The binder covers a mixed surface on a RelE/StbE family addiction module toxin from Methylococcaceae, made up of β-strands, their adjoining loops and neighbouring helices. It is a 122-residue nanobody (VHH), numbered sequentially along its chain rather than by an antibody convention. All structures and effects on binding described here come from computation, not experiment.

Target sequence: MTYRLKFLPSAKKEREKLDNSVKAQFKTKLEKCLENPHSPANKLRDFDSAYKIKLRLSGYRLVYEVDDQDIIVFVIAVGKRENNVV

Starting nanobody sequence: QVQLQESGGGLVQAGGSLRLSCAVSGSTSNISSMDWYRQAPGKQRELVASLLSPRRTEYADSVKGRFTITRDNAKNTVYLQMNSLKPEDTAVYYCHADSDLSALDGNYEEYWGQGTQVTVSS

Predicted complex (target, then binder):
């Protein structure tokens, strides 16, 4: 089952500021995520269905929420971990 | 080829209500979100409300609890119900749509209406 991907307006703006290399790395991880977005190891504590994707070498982090009713993954934040992206 | 046409703007006293309409026509199958923006004189255009899916809406903090975005699929029309209006809500309101070409690549087409003036007098 493949989820559709949507960015919240603020997250879309954050993504557009990224270098193309960082965008490509997130694309690869999001492609896998859309096939199985529920990853217990990446689940954010204290949130119902929020998860993170980290790019270890560059220090970037992406936060997404999963809507199982509409089968959508919503990207809610993108940025460097030092900037306290959720 | 998406066309957006706003209506319903006007002059209203503070505390009053207006409902804006955005008629949507053209090739609408790829629309990923429908939004309302506003622009006051001398300010940047700002997002007011987004309809991201049938169950997900987002609002600017300044309008939360007062404004509601909805869609009537049968009429291909998006609405912005504006209650408890304040003078600071005075702006041109724009309907906006993203047509999703590839979200993974950040590839969208944006469509804008021509805008409708809302003036809130004290």
């Amino acid at each position: 089952m493949t989820y559709r991907l949507k960015f919240l307006p603020s997250a879309k703006k954050e993504r557009e500021k990224l270098d193309n290399s960082v965008k490509a790395q997130f694309k690869t991880k999001l492609e896998k995520c859309l096939e199985n977005p529920h990853s217990p190891a990446n689940k954010l504590r204290d949130f119902d269905s929020a998860y993170k994707i980290k790019l270890r070498l560059s220090g970037y982090r992406l936060v997404y929420e999963v809507d199982d009713q509409d089968i959508i993954v919503f990207v809610i934040a993108v940025g460097k971990r030092e900037n306290n992206v959720v | 080829q998406v066309q957006l046409q706003e209506s319903g703007g006007g002059l209203v006293q503070a505390g009053g209500s207006l409902r804006l309409s955005c008629a949507v026509s053209g090739s609408t199958s790829n629309i990923s979100s429908m939004d309302w923006y506003r622009q006051a004189p001398g300010k940047q255009r700002e997002l007011v409300a987004s309809l991201l899916s049938p169950r997900r809406t987002e609002y600017a903090d300044s309008v939360k609890g007062r404004f509601t975005i909805t869609r009537d699929n049968a009429k291909n029309t998006v609405y912005l119900q504006m209650n408890s209006l304040k003078p600071e809500d005075t702006a041109v309101y724009y309907c906006h749509a993203d047509s999703d070409l590839s979200a993974l690549d950040g590839n969208y087409e944006e469509y804008w209406g021509q805008g409708t003036q809302v003036t809130v007098s004290s």

In the starting model, the binder's CDR1 meets target K6, while CDR2 extends over target K6, L8, E65, Q69, D70 and F74. CDR3 lies against target L5 and the helical residues K12, R15, K27, L30, E31 and L34. Each candidate is compared with the baseline, the best design so far, and mutations always refer to the binder.

Should R55N be adopted in CDR2, the target is predicted to be held more weakly. The arginine lies against target Q69, hydrogen-bonds to it and forms a salt bridge with target D70. Asparagine offers only a hydrogen bond to D70, and although binder L52 gains contact with target F74, a long, charged side chain seems to suit this loop better. The baseline is unchanged.

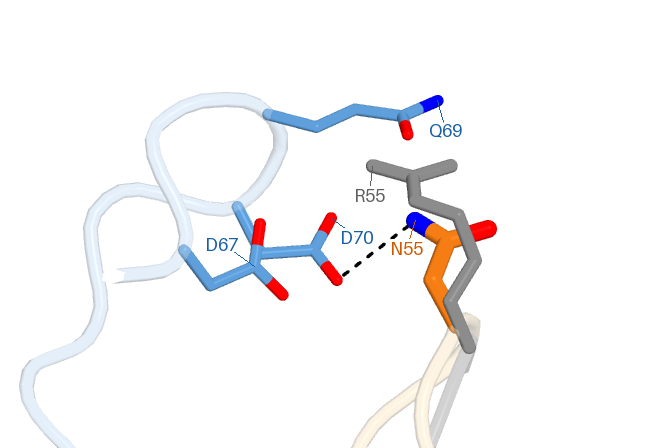
Close-up of R55N with target D67, Q69 and D70, showing the old side chain in gray, the new one in orange and target residues in blue. Each close-up shows one of several predicted models, with close polar atoms joined by dashes; only those that persist from model to model count as bonds in the text.

If we introduce S32L in CDR1 and A103L in CDR3, the model gives looser binding. Position 32 loses its backbone hydrogen bond to target K6. L103 exchanges target L5 for F7 and R15, making a backbone hydrogen bond to the latter, while binder L104 loses its own bond to R15 and its contact with target E31 and L34. The larger side chain may displace its neighbour, but neither mutation is tested alone. Both are dropped.

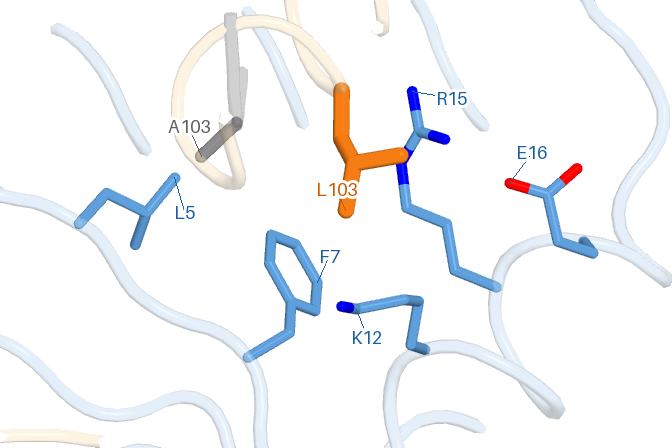
Close-up of A103L with target L5, F7, K12, R15 and E16.

Following E58K in CDR2, the target is expected to be bound less well than by the baseline. The glutamate rests against target L8, whereas lysine finds no stable partner. Framework residue L47 also leaves target P9, though binder A103 gains target F7. Reduced coverage of L8 and P9 may explain the result, and E58 stays.

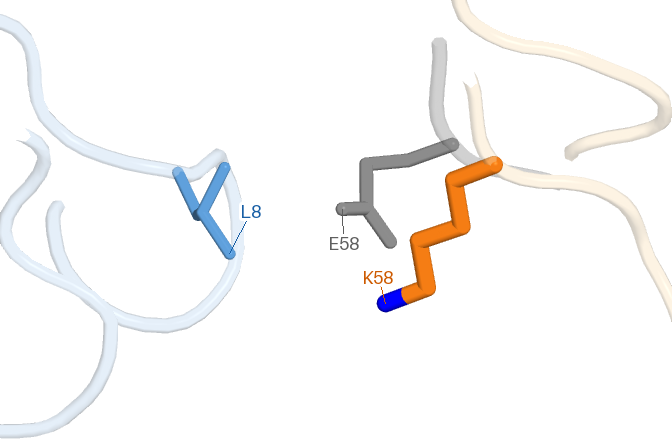
Close-up of E58K with target L8.

Variant D98T, in CDR3, behaves in the model as an improved binder. The aspartate forms a salt bridge with target K12, which threonine only grazes, so the contacts do not explain the gain. One possibility is that the bridge does not repay the cost of stripping water from the carboxylate. D98T enters the baseline.

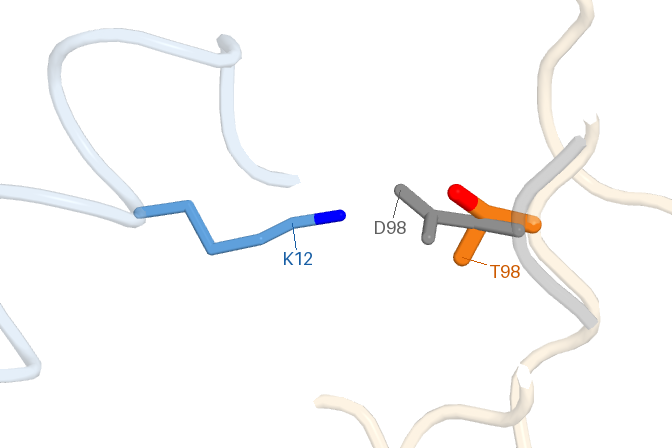
Close-up of D98T with target K12.

Should L52S in CDR2 and D105Y in CDR3 be adopted together, the target is predicted to be held far more weakly. In the baseline, L52 covers target L8 and P9 and makes a backbone hydrogen bond to K6. D105 makes a backbone hydrogen bond to target R15 and lies against K27 in a salt bridge. The candidate cannot be placed reliably on the target, so its contacts are unknown. Removing either the hydrophobic cover or the charge pair could be responsible, and neither mutation is kept.

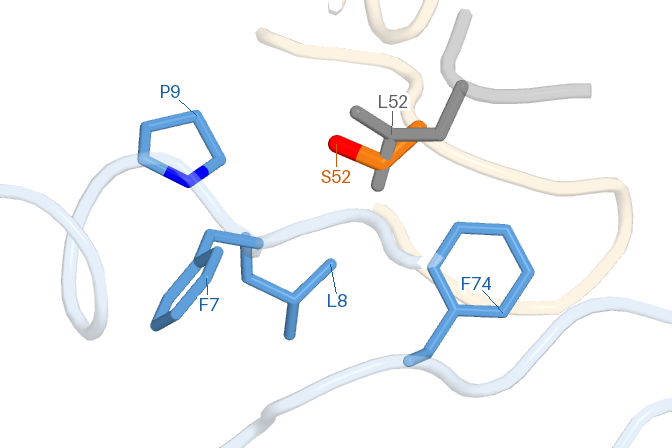
Close-up of L52S with target F7, L8, P9 and F74.

If we introduce S99Q and D100E in CDR3, the computed result is tighter binding. Position 99 has no lasting contact before or after. D100 only brushes target L5, but the longer glutamate reaches a salt bridge with target R4. Binder N30 and I31 also gain backbone hydrogen bonds to R4, while binder L52 leaves target P9. Engagement of R4 is a plausible cause, although the mutations are not separated. Both are carried forward.

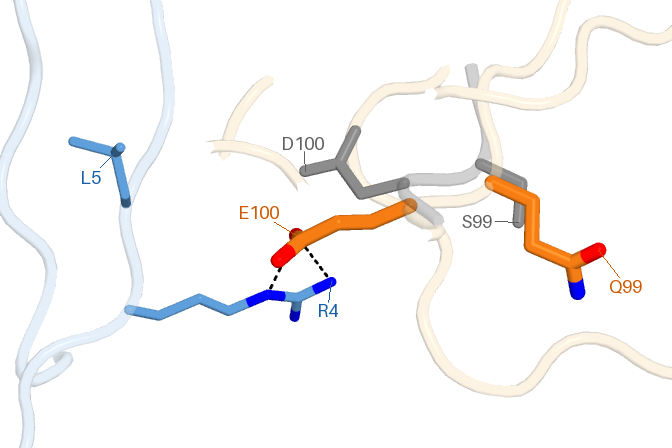
Close-up of D100E and S99Q with target R4 and L5.

Following Y108E in CDR3, the target is expected to be bound far less well than by the baseline. Tyrosine lies against target K12, and glutamate replaces that contact with a salt bridge. The backbone hydrogen bonds from binder N30 and I31 to target R4 disappear as well. A broad ring against the lysine appears to be worth more here than a complementary charge, and Y108 is retained.

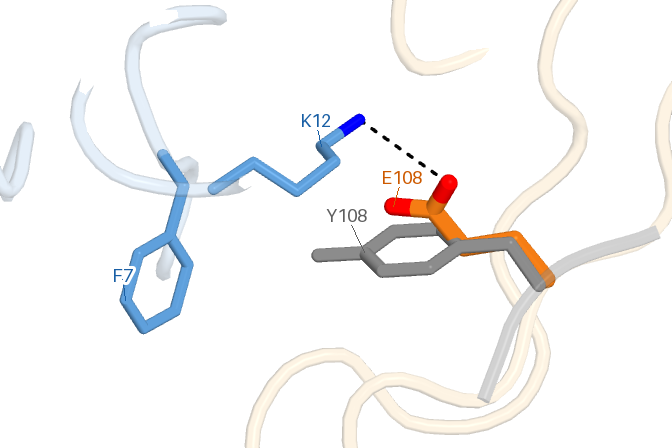
Close-up of Y108E with target F7 and K12.

Variant Y108R is modelled as a severely compromised binder. Arginine still lies against target K12 and adds a salt bridge with target E16, but it brings positive charge close to the lysine. Binder N30, I31 and E100 all lose their bonds to target R4. Repulsion may contribute, yet both charges fare badly here, which points to loss of the ring as the shared cause. The baseline stands.

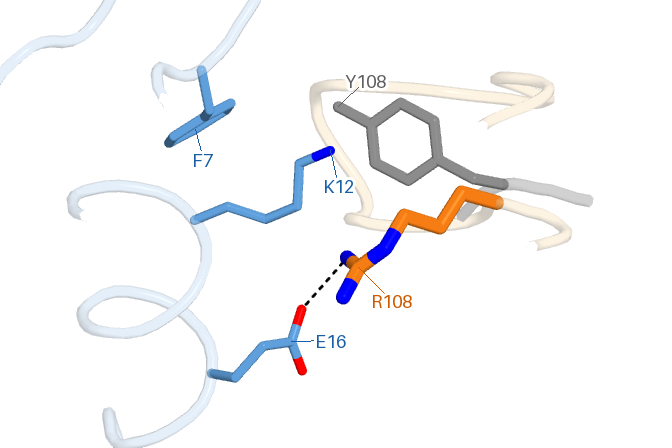
Close-up of Y108R with target F7, K12 and E16.

Should S32D be adopted in CDR1, the target is predicted to be held more tightly. Aspartate preserves the serine's backbone hydrogen bond to target K6 and adds a salt bridge with target K12, although binder L104 loses contact with target L34. A short acidic side chain appears well matched to this basic patch, pairing with K12 while the tyrosine stays in place. S32D joins the baseline.

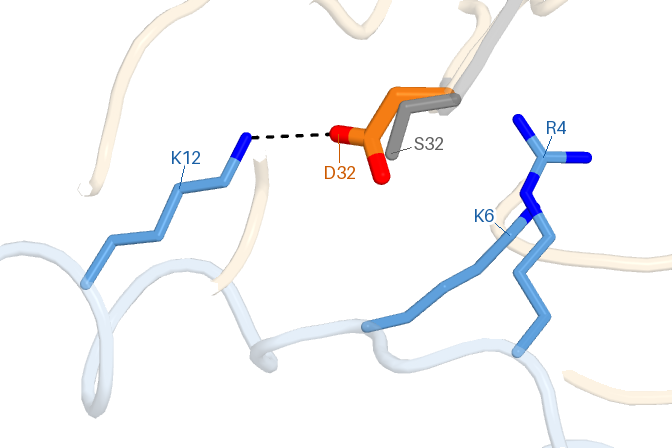
Close-up of S32D with target R4, K6 and K12.

If we introduce G106W in CDR3, the prediction is looser binding. Glycine only skims target R15 and E16, whereas tryptophan spreads over target F7, R15, L18, K23, F26 and L30, and binder L104 regains target L34. However, binder L104 and D105 lose their backbone hydrogen bonds to R15, and Y108 leaves K12. The new side chain seems to gain surface at the expense of the loop's fit, and the mutation is set aside.

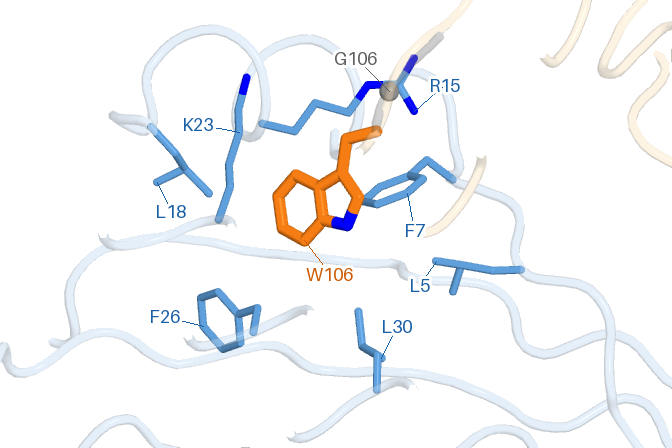
Close-up of G106W with target L5, F7, R15, L18, K23, F26 and L30.

Following N30G in CDR1, the target is expected to be bound about as well as by the baseline. The backbone hydrogen bonds from binder positions 30 and 31 to target R4 vanish. Binder R56 leaves target L8, and binder L52 regains P9. These CDR1 bonds therefore seem dispensable, and their loss alone is unlikely to explain the results at position 108. The baseline keeps N30.

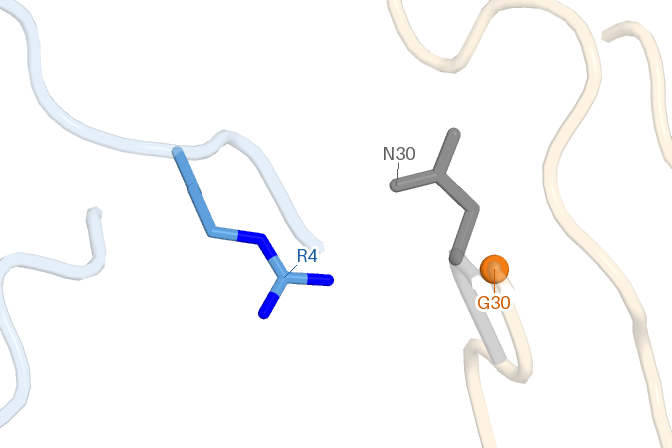
Close-up of N30G with target R4.

The CDR2 variant carrying R55S and R56V behaves in the model as a compromised binder. Position 55 trades its hold on target Q69 for a hydrogen bond to D67. V56 still touches target F74 but gives up the arginine's contact with L8 and its salt bridge with E65. Binder L47, L52 and E58 also withdraw from target P9 or L8. A new salt bridge from binder D32 to target K6 and contact between binder S53 and target F74 evidently do not compensate. The loss cannot be assigned to either mutation alone, and both arginines stay.

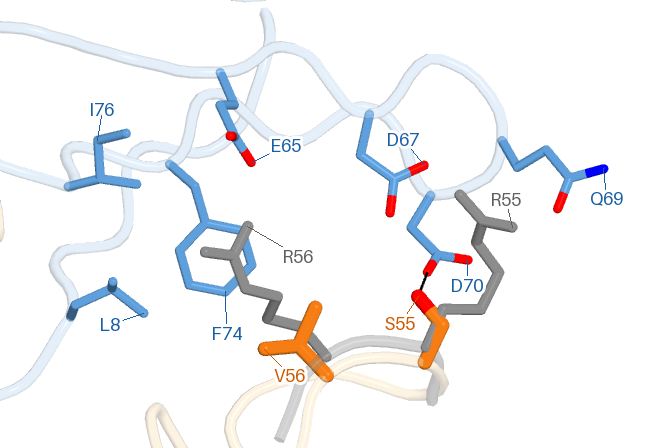
Close-up of R55S and R56V with target L8, E65, D67, Q69, D70, F74 and I76.

Should Y108N be adopted, the target is predicted to be held far more weakly. Asparagine scarcely reaches target K12, binder D32 shifts its salt bridge from K12 to K6, and the backbone bonds from binder N30 and I31 to target R4 are again lost. Acidic, basic and neutral polar replacements all fare poorly, suggesting that the tyrosine ring supports K12 and the interface around it. Y108 remains.

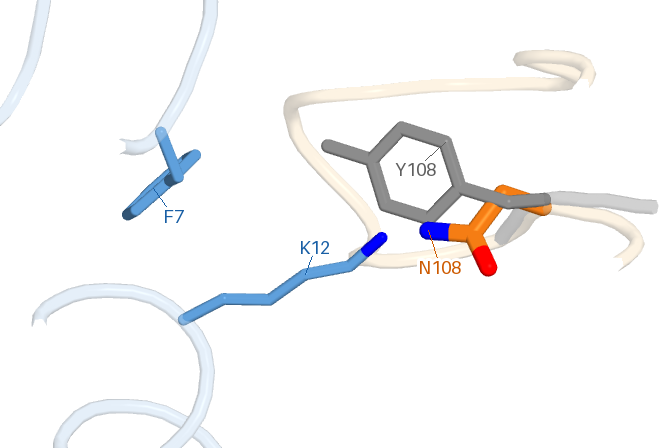
Close-up of Y108N with target F7 and K12.

If we introduce R56K in CDR2, the model shows essentially steady binding. Lysine keeps the salt bridge with target E65 and the contact with F74, though it no longer touches L8, and binder L52 leaves F74. Either long, basic side chain seems adequate here. With no clear gain, the baseline retains R56.

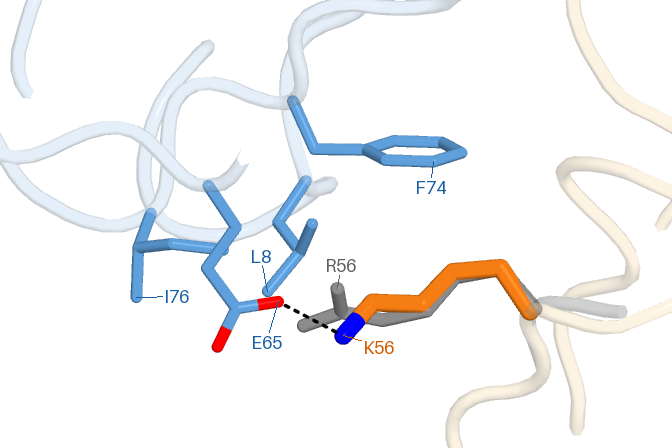
Close-up of R56K with target L8, E65, F74 and I76.

Following L104V in CDR3, the target is expected to be bound roughly as well as by the baseline. Valine preserves the contacts with target L5 and K27 and the backbone hydrogen bond to R15, but falls short of target L30 and E31. The leucine's extra reach apparently adds little. The mutation is not carried forward.

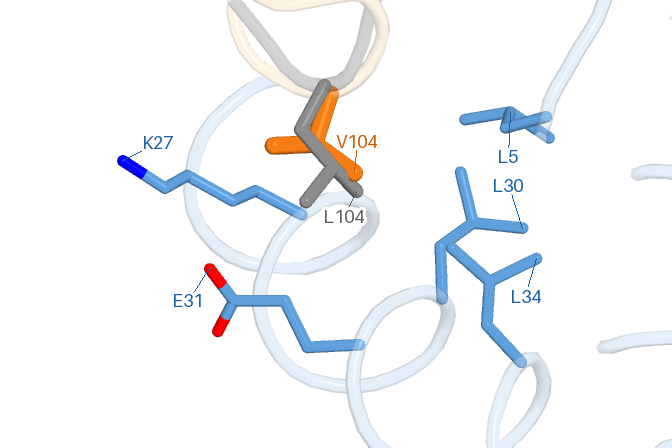
Close-up of L104V with target L5, K27, L30, E31 and L34.

Variant G106T is modelled as a compromised binder. Where glycine makes only glancing contact, threonine lies against target F7 and R15 and hydrogen-bonds to R15. The only loss is the seemingly dispensable backbone bond from binder N30 to target R4, so the contacts do not account for the result. Since tryptophan is also unfavorable, the loop may need a backbone shape that glycine adopts most easily. G106 is kept.

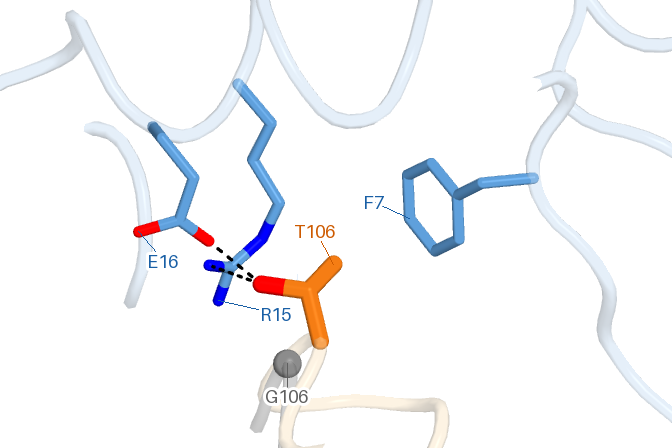
Close-up of G106T with target F7, R15 and E16.

The best design overall carries S32D, D98T, S99Q and D100E. It is predicted to bind far better than the starting nanobody, and its interface is modelled with confidence.

Final nanobody sequence: QVQLQESGGGLVQAGGSLRLSCAVSGSTSNIDSMDWYRQAPGKQRELVASLLSPRRTEYADSVKGRFTITRDNAKNTVYLQMNSLKPEDTAVYYCHATQELSALDGNYEEYWGQGTQVTVSS

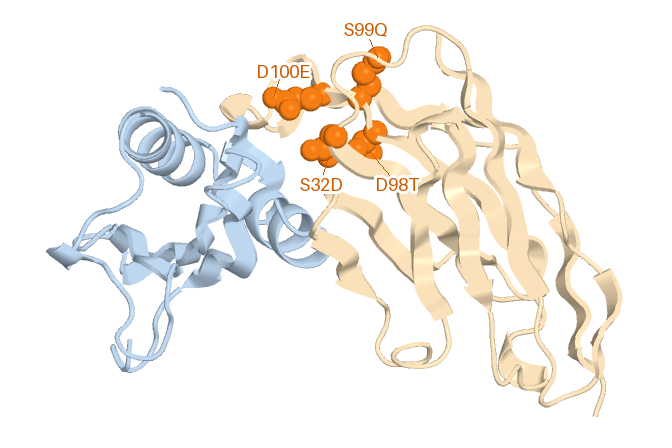
The whole final complex, with the target in pale blue, the binder in pale orange and side chains that differ from the start as orange spheres.

For this target, the predictions favor a binder that surrounds target K12 with tyrosine at position 108 and aspartate at 32, while preferring threonine to aspartate at 98. Glutamate at 100, facing target R4, is also favored, though it is tested only alongside Q99. In CDR2, the preferred residues are arginine at 55 against target Q69, arginine or lysine at 56 against E65 and F74, and glutamate at 58 over L8 and P9. In CDR3, either leucine or valine at 104 serves against target L5 and K27, and glycine is preferred at 106. Binder L52 and D105 are best preserved, although the evidence comes only from their joint replacement.

The predictions argue against swapping the ring at 108 for a charged or small polar group, adding a side chain at 106, shortening the CDR2 arginines together or reversing the charge at 58. An added salt bridge or a larger contact surface does not by itself improve computed binding, and appears most useful when the surrounding interface stays largely intact.